# Designing a minibinder against a nuclear transport factor 2 family protein

The target is a nuclear transport factor 2 family protein from Thalassotalea, or possibly one domain of it.

Target sequence: MRVLRSFFIAFTLLTLSLQANAEAEFPPSFQPVIDIFSGLSDGDKDKVKNSVTDDFILLEQGEVWDLEITLSIVKGPIPRTNGFNIISSDIRDDLALYNYWTQSKIGEGDNPSVITWLESVVVVKTDQGWKLQQFHSTKVPPEKVPADLKVIEAR

Starting binder: GKLEELMIEIAKELYEEGPLPAQFIFNAVLAEVYEYSEENPDFDITEDPDFDALYDKLQEEYEEWKRRRRQ

Predicted complex (target, then binder):
Amino acid sequence: MRVLRSFFIAFTLLTLSLQANAEAEFPPSFQPVIDIFSGLSDGDKDKVKNSVTDDFILLEQGEVWDLEITLSIVKGPIPRTNGFNIISSDIRDDLALYNYWTQSKIGEGDNPSVITWLESVVVVKTDQGWKLQQFHSTKVPPEKVPADLKVIEAR
Amino acid sequence: GKLEELMIEIAKELYEEGPLPAQFIFNAVLAEVYEYSEENPDFDITEDPDFDALYDKLQEEYEEWKRRRRQ
Repeated sequence: MRVLRSFFIAFTLLTLSLQANAEAEFPPSFQPVIDIFSGLSDGDKDKVKNSVTDDFILLEQGEVWDLEITLSIVKGPIPRTNGFNIISSDIRDDLALYNYWTQSKIGEGDNPSVITWLESVVVVKTDQGWKLQQFHSTKVPPEKVPADLKVIEAR
Repeated sequence: GKLEELMIEIAKELYEEGPLPAQFIFNAVLAEVYEYSEENPDFDITEDPDFDALYDKLQEEYEEWKRRRRQ
């Protein structure tokens, strides 16, 4: 009976470790990307602000935006979920670079729209954790999205 | 359709405040549309629209707004 109980406890701890590892599908330095998108979906200005550095810049559509302007238009919630597929990364002690696909599903019905972006970010390690310093996004026309693209959903 | 017209009208009002990040303004326009739908039961958004196409339409309106402002 003691051997069976010890084996059961060890099996339970192993399954918890495997489940936790499976739920952490992205490196810790990618978490600010997930957070800025979920903050955007939820209309959560604090989550967006806490995912970035004070000197954050956003590059999109030939424009450059600072943090104050970016926060000023955060509004929601909307029915939007986000998924990611990392193309390449360079993860160092205090710096991480990512190039990735983002797909957002938008809508409440049975046929939500999917919008796809190609994105590049600079993430820096601060005393408060990893934060986005630079974010560049380009919307991808549907005909240019790879047919076999698979994203991992994350909030 | 009525949805596209509403989204464009909301975006034009936001662009009068100044140019804004495309992903963020699209989200803000959608938030106002869903809020409008809750307040106006005759406005039905329960069918999922082609939001990819509507995103592109909003970007066309933004580029036109920039052209008008430069003139």

Every structure here is a computer model, and every effect on binding is predicted from such models, not measured.

## 1. Binder positions 24 and 26

Problem: The binder's Phe24 lies against target Leu40, Leu58, Thr70, Ile73 and Val74, and its Phe26 against Ile106 and Ile115. Is binding predicted to be tighter or looser with tyrosine in place of Phe24 and arginine in place of Phe26?

Solution: Much looser than for the starting design, which stays. The candidate cannot be placed reliably on the target. Burying a hydroxyl or a charge among these hydrophobic side chains is probably costly.

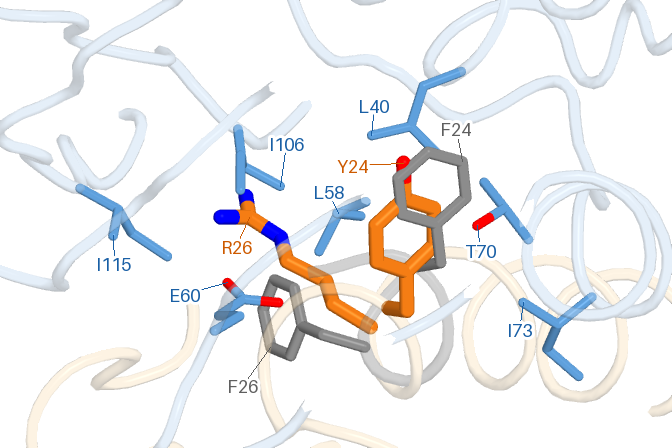
Tyr24 and Arg26, overlaid on the earlier pose near target Leu40, Ile73, Ile106 and Ile115, with old side chains gray, new ones orange and target residues blue. Each close-up shows one of several predicted models, with close polar atoms joined by dashes; the text goes by what most predictions agree on, which may be fewer bonds.

## 2. Binder positions 21 and 28

Problem: Binder Pro21 rests on target Leu58 and Trp65, and Ala28 on Ile73. Will glutamate in place of Pro21 and isoleucine in place of Ala28 let the modelled binder engage more strongly?

Solution: No, far less strongly. Glu21 trades Leu58 for the like-charged target Glu63, and Ile28 only grazes Ser72 and Lys75. Binder Pro19 and Leu20 also lose their contacts, suggesting that the loop has been dislodged.

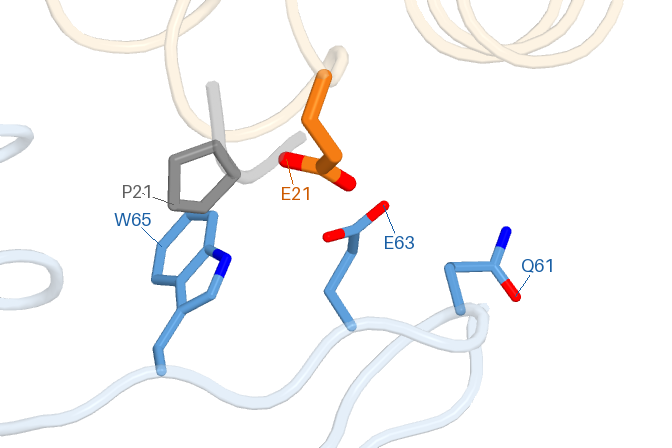
Glutamate in place of Pro21 near target Gln61, Glu63 and Trp65, with the old binder overlaid on the new pose.

## 3. Binder positions 48 and 51

Problem: Binder Asp48 hydrogen-bonds to the target's backbone from Glu108 to Asn111, while Phe51 touches Ile106 and Ser113. Do proline in place of Asp48 and methionine in place of Phe51 weaken or strengthen predicted binding?

Solution: They weaken it. Met51 keeps the same partners, but Pro48 merely leans on the target's loop. The lost hydrogen bonds may matter, though neither mutation is tested alone.

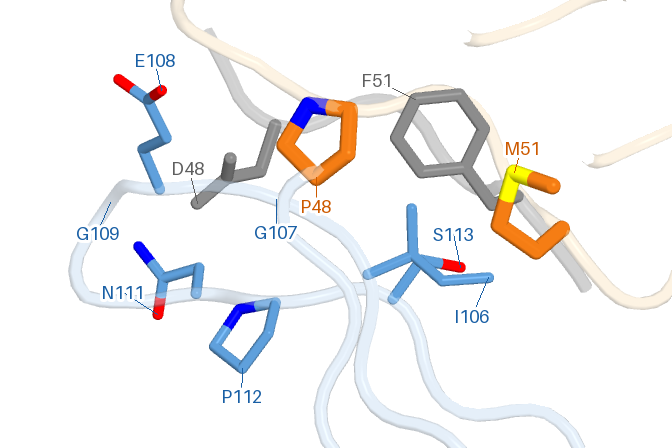
Pro48 and Met51 beside the target stretch from Ile106 to Ser113.

## 4. Binder positions 27 and 52

Problem: Binder Asn27 hydrogen-bonds to target Arg80 and the backbone of Leu40, and Asp52 forms a salt bridge with Lys139. Do methionine in place of Asn27 and phenylalanine in place of Asp52 bring a predicted gain in affinity?

Solution: No, they reduce it sharply, and no trustworthy binding arrangement emerges. Neither new side chain can replace the old polar bonds, which likely contributes.

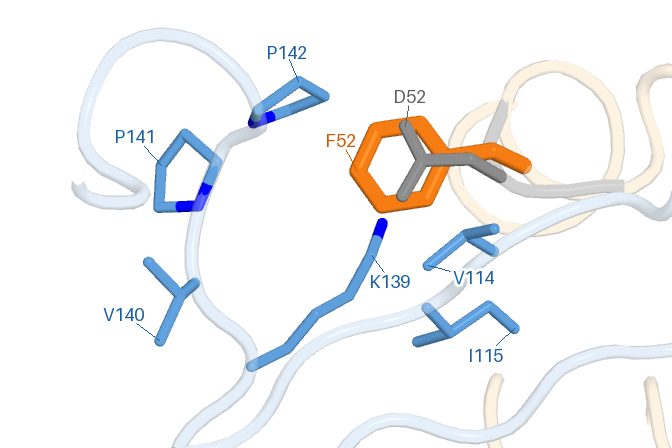
Phenylalanine in place of Asp52, with target Ile115, Lys139 and Pro142.

## 5. Binder positions 23 and 24

Problem: Binder Gln23 hydrogen-bonds to target Glu60, Arg80, Glu119 and Ser137, while Phe24 fills the hydrophobic patch beside it. Say whether phenylalanine in place of Gln23 and tyrosine in place of Phe24 hurt or help predicted binding.

Solution: They hurt greatly. Phe23 touches target Trp117 but makes no hydrogen bonds, and Tyr24 leaves Leu40, Thr70 and Val74. This suggests neighboring sites with opposite needs, one polar and one hydrophobic.

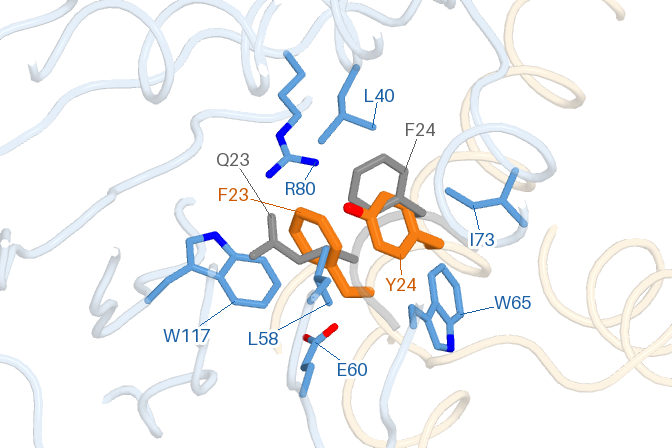
Phe23 and Tyr24 among target Leu40, Leu58, Glu60, Trp65, Ile73, Arg80 and Trp117.

## 6. Binder positions 22 and 56

Problem: Binder Ala22 makes a backbone hydrogen bond to target Glu60, and Asp56 pairs with Lys139. Should we expect tighter or looser binding with valine in place of Ala22 and leucine in place of Asp56?

Solution: Far looser. Val22 touches target Gln61 and loses the bond to Glu60, perhaps because branching so near the backbone crowds it. Leu56 still meets Lys139 but cannot balance its charge.

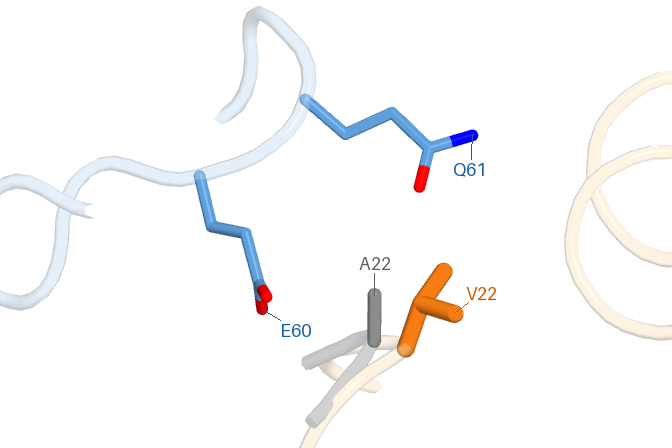
Valine in place of Ala22 beside target Glu60 and Gln61.

## 7. Binder positions 22 and 52

Problem: Binder Ala22 sits against target Glu60, and Asp52 meets Lys139 and Pro142. Will methionine in place of Ala22 and serine in place of Asp52 make the predicted engagement stronger?

Solution: Yes, stronger, and this candidate becomes the best design so far. Met22 preserves the backbone bond to Glu60. Ser52 replaces the salt bridge with side-chain and backbone hydrogen bonds to Lys139, so its small size may allow a closer fit. Either mutation could be responsible, and the gain comes despite binder Gln23 losing its bonds to Glu119 and Ser137.

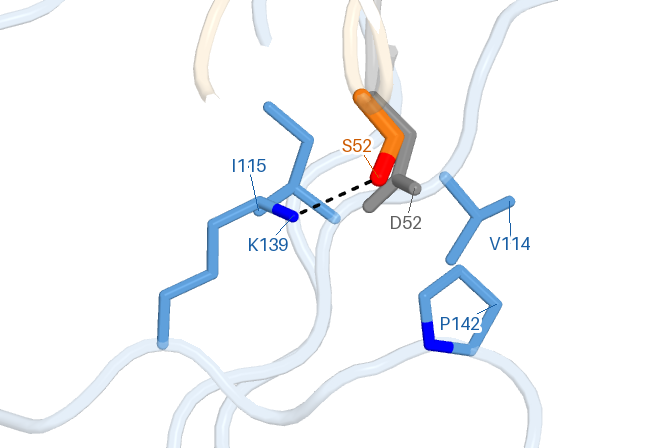
Serine in place of Asp52 near target Val114, Ile115, Lys139 and Pro142.

## 8. Binder positions 19 and 47

Problem: Binder Pro19 rests on target Trp65, while Glu47 has no lasting partner. Do tryptophan in place of Pro19 and histidine in place of Glu47 weaken or strengthen modelled binding?

Solution: They weaken it greatly compared with the best design so far. Trp19 still meets Trp65, and His47 stays free. These contacts explain little, but proline's rigidity may help shape the loop.

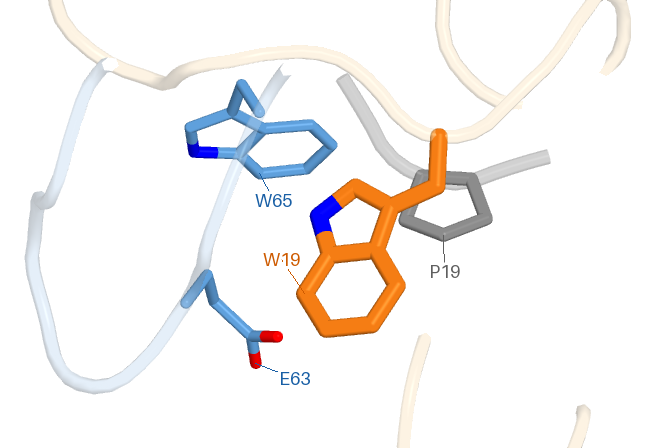
Tryptophan in place of Pro19 near target Glu63 and Trp65.

## 9. Binder positions 47 and 56

Problem: Binder Glu47 makes no steady contact, whereas Asp56 forms a salt bridge with target Lys139. Are leucine in place of Glu47 and methionine in place of Asp56 expected to raise affinity?

Solution: No, it drops steeply. Leu47 finds no partner, and Met56 only brushes Lys139. As in candidate 6, a large loss accompanies removal of this salt bridge, suggesting that the charge matters.

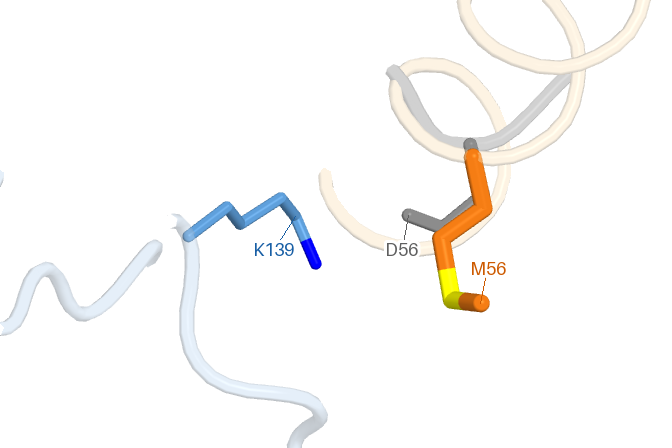
Methionine in place of Asp56 beside target Lys139.

## 10. Binder positions 48 and 56

Problem: In the best design so far, binder Asp48 touches only target Asn111, and Asp56 still pairs with Lys139. Say whether phenylalanine in place of Asp48 and glutamate in place of Asp56 hurt or help computed binding.

Solution: They hurt. Glu56 keeps the salt bridge, but Phe48 makes no lasting contact. An exposed aromatic ring may be the liability, although the longer acid could also contribute.

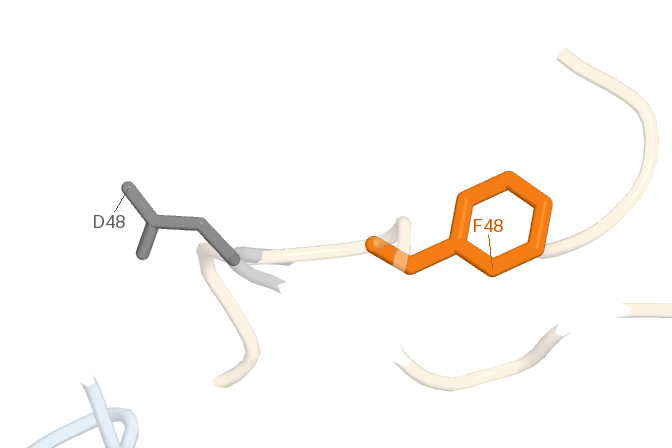
Phenylalanine in place of Asp48, with the old binder overlaid on the new pose and no target residue close enough to draw.

## 11. Binder positions 31 and 55

Problem: Binder Ala31 nestles against target Lys75 and Gly76, and Tyr55 lies across Ile115, Trp117 and Lys139. Is predicted binding tighter or looser with threonine in place of Ala31 and lysine in place of Tyr55?

Solution: Much looser, with no dependable model of the complex. Threonine may crowd the target's loop, while lysine gives up an aromatic surface and could repel Lys139.

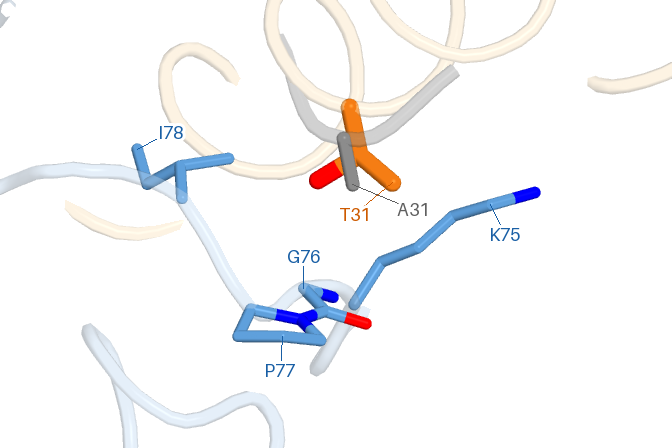
Threonine in place of Ala31, with the target loop from Lys75 to Ile78.

## 12. Binder positions 47 and 52

Problem: Binder Glu47 remains unpartnered, and Ser52 hydrogen-bonds to target Lys139. Will isoleucine in place of Glu47 and asparagine in place of Ser52 let the modelled binder engage more strongly?

Solution: No, about as strongly, so neither is kept. Ile47 gains no contact. Asn52 bonds to Lys139 and the backbone of Val114, and touches Ile115 and Pro142. Position 52 seems to accept either compact, neutral hydrogen-bonding residue.

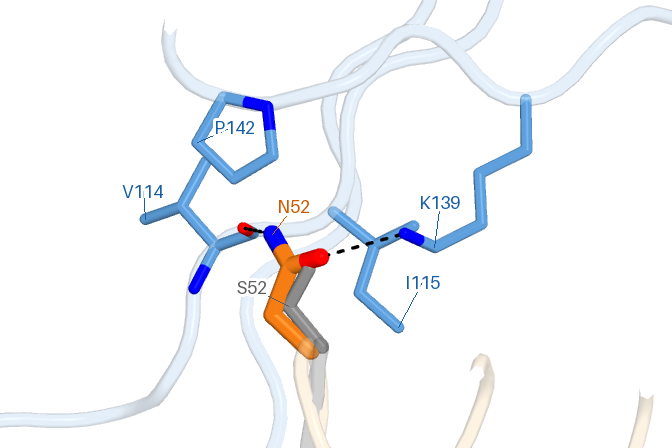
Asparagine in place of Ser52 among target Val114, Ile115, Lys139 and Pro142.

## 13. Binder positions 22 and 28

Problem: Binder Met22 bonds through its backbone to target Glu60, and Ala28 touches Ile73. Do tyrosine in place of Met22 and leucine in place of Ala28 weaken or strengthen predicted binding?

Solution: They weaken it severely. Tyr22 lies against Glu60 and Gln61 without the hydrogen bond, and Leu28 reaches Ile73 and Lys75. Binder Phe24 loses target Val74, so the added bulk may shift the helix.

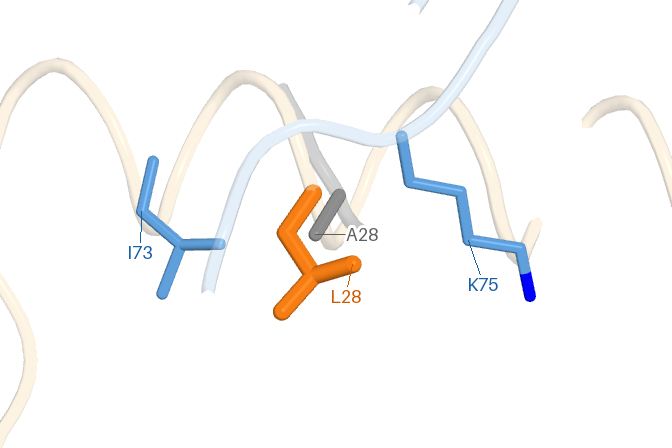
Leucine in place of Ala28 beside target Ile73 and Lys75.

## 14. Binder positions 20 and 23

Problem: Binder Leu20 touches target Ile73, while Gln23 meets Leu40 and Trp117 and hydrogen-bonds to Glu60 and Arg80. Do glycine in place of Leu20 and arginine in place of Gln23 yield a predicted gain in affinity?

Solution: Yes, affinity improves, making this the best design so far. Arg23 keeps the backbone bond to Glu60, lies against Phe37 and Trp117, and forms a salt bridge with Glu119, which plausibly outweighs repulsion from target Arg80. Gly20 hardly contacts anything but may let the helix settle, as binder Phe24 now reaches target Ile36 and Ile25 reaches Ile73. The credit cannot be divided between the mutations.

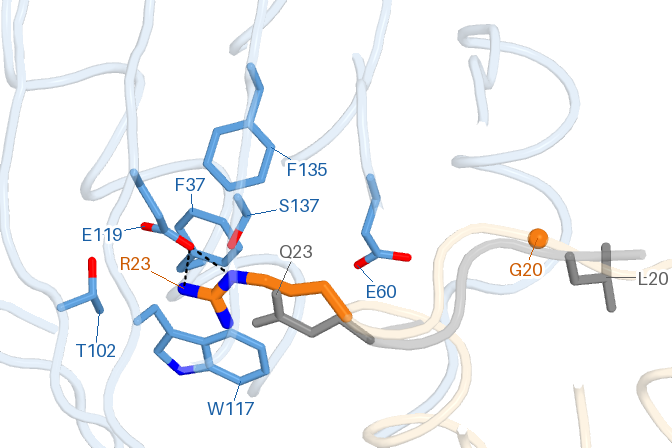
Arg23 and Gly20, with target Phe37, Glu60, Trp117, Glu119 and Ser137.

## 15. Binder positions 32 and 51

Problem: Binder Glu32 forms a salt bridge with target Lys75, and Phe51 covers Ile106, Ser113 and Ile115. Say whether methionine in place of Glu32 and aspartate in place of Phe51 hurt or help modelled binding.

Solution: They hurt badly. Met32 touches Lys75 without the charge pairing. Asp51 hydrogen-bonds to Ser113, but pressing a carboxylate against isoleucines probably costs more than that bond returns.

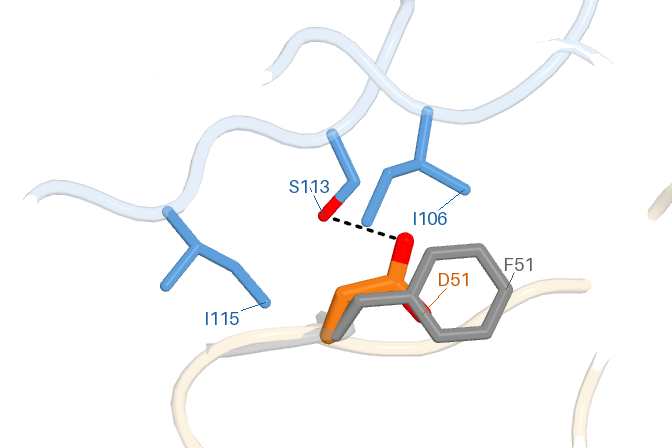
Aspartate in place of Phe51 against target Ile106, Ser113 and Ile115.

## 16. Binder positions 48 and 50

Problem: Binder Asp48 now has no steady partner, and Asp50 just skims target Ser113. Is binding expected to be tighter or looser with glutamate in place of Asp48 and asparagine in place of Asp50?

Solution: Neither, really, and the best design so far stands. Glu48 stays free and Asn50 skims the same serine, as might be expected of conservative mutations at the rim.

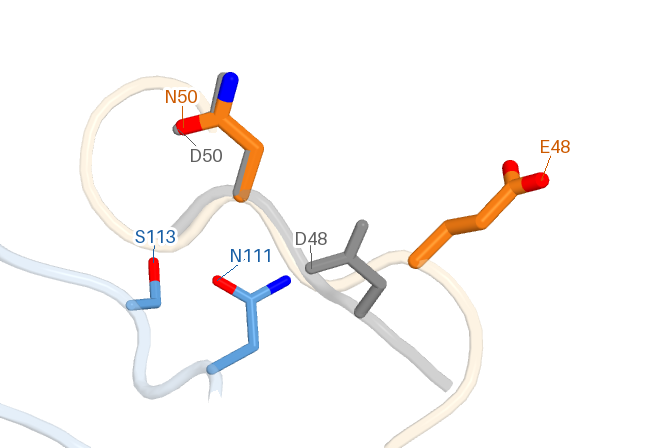
Glu48 and Asn50 near target Asn111 and Ser113.

## What the predictions favor

Candidate 14 is the best overall, with Gly20, Met22, Arg23 and Ser52. Its interface is modelled with confidence, and its predicted binding is far better than the starting design's.

Final binder: GKLEELMIEIAKELYEEGPGPMRFIFNAVLAEVYEYSEENPDFDITEDPDFSALYDKLQEEYEEWKRRRRQ

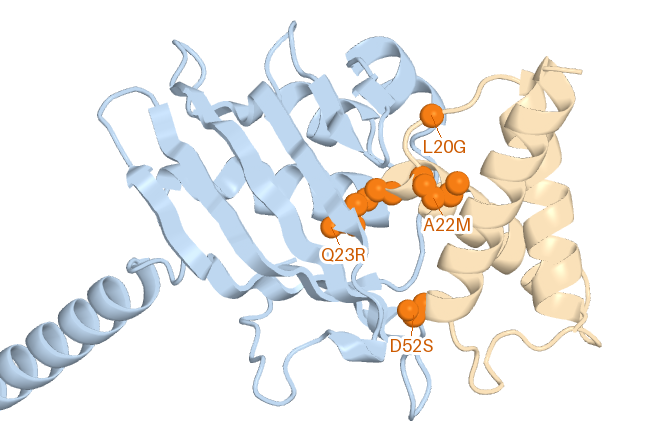
The final complex, with the target pale blue, the binder pale orange and side chains that differ from the start as orange spheres.

Because mutations come in pairs, preferences at single positions are inferences. The predictions favor hydrophobic binder residues on the target's hydrophobic patches: Pro19 and Pro21 on Trp65, Phe24 among Leu40, Leu58 and Ile73, and Phe26, Phe51 and Tyr55 around Ile115.

They also favor matched polar partners: binder Arg23 with target Glu119, Asn27 with the backbone of Leu40 and Lys75, Glu32 with Lys75, and both a compact hydrogen-bonding residue at 52 and an acid at 56 with Lys139. Position 22 should preserve its backbone bond to Glu60, as alanine and methionine do.

The changes to avoid are extra bulk at the binder's Ala28 and Ala31, a hydroxyl at 24, charges at 26, 51 or 55, and hydrophobic replacements for those polar partners.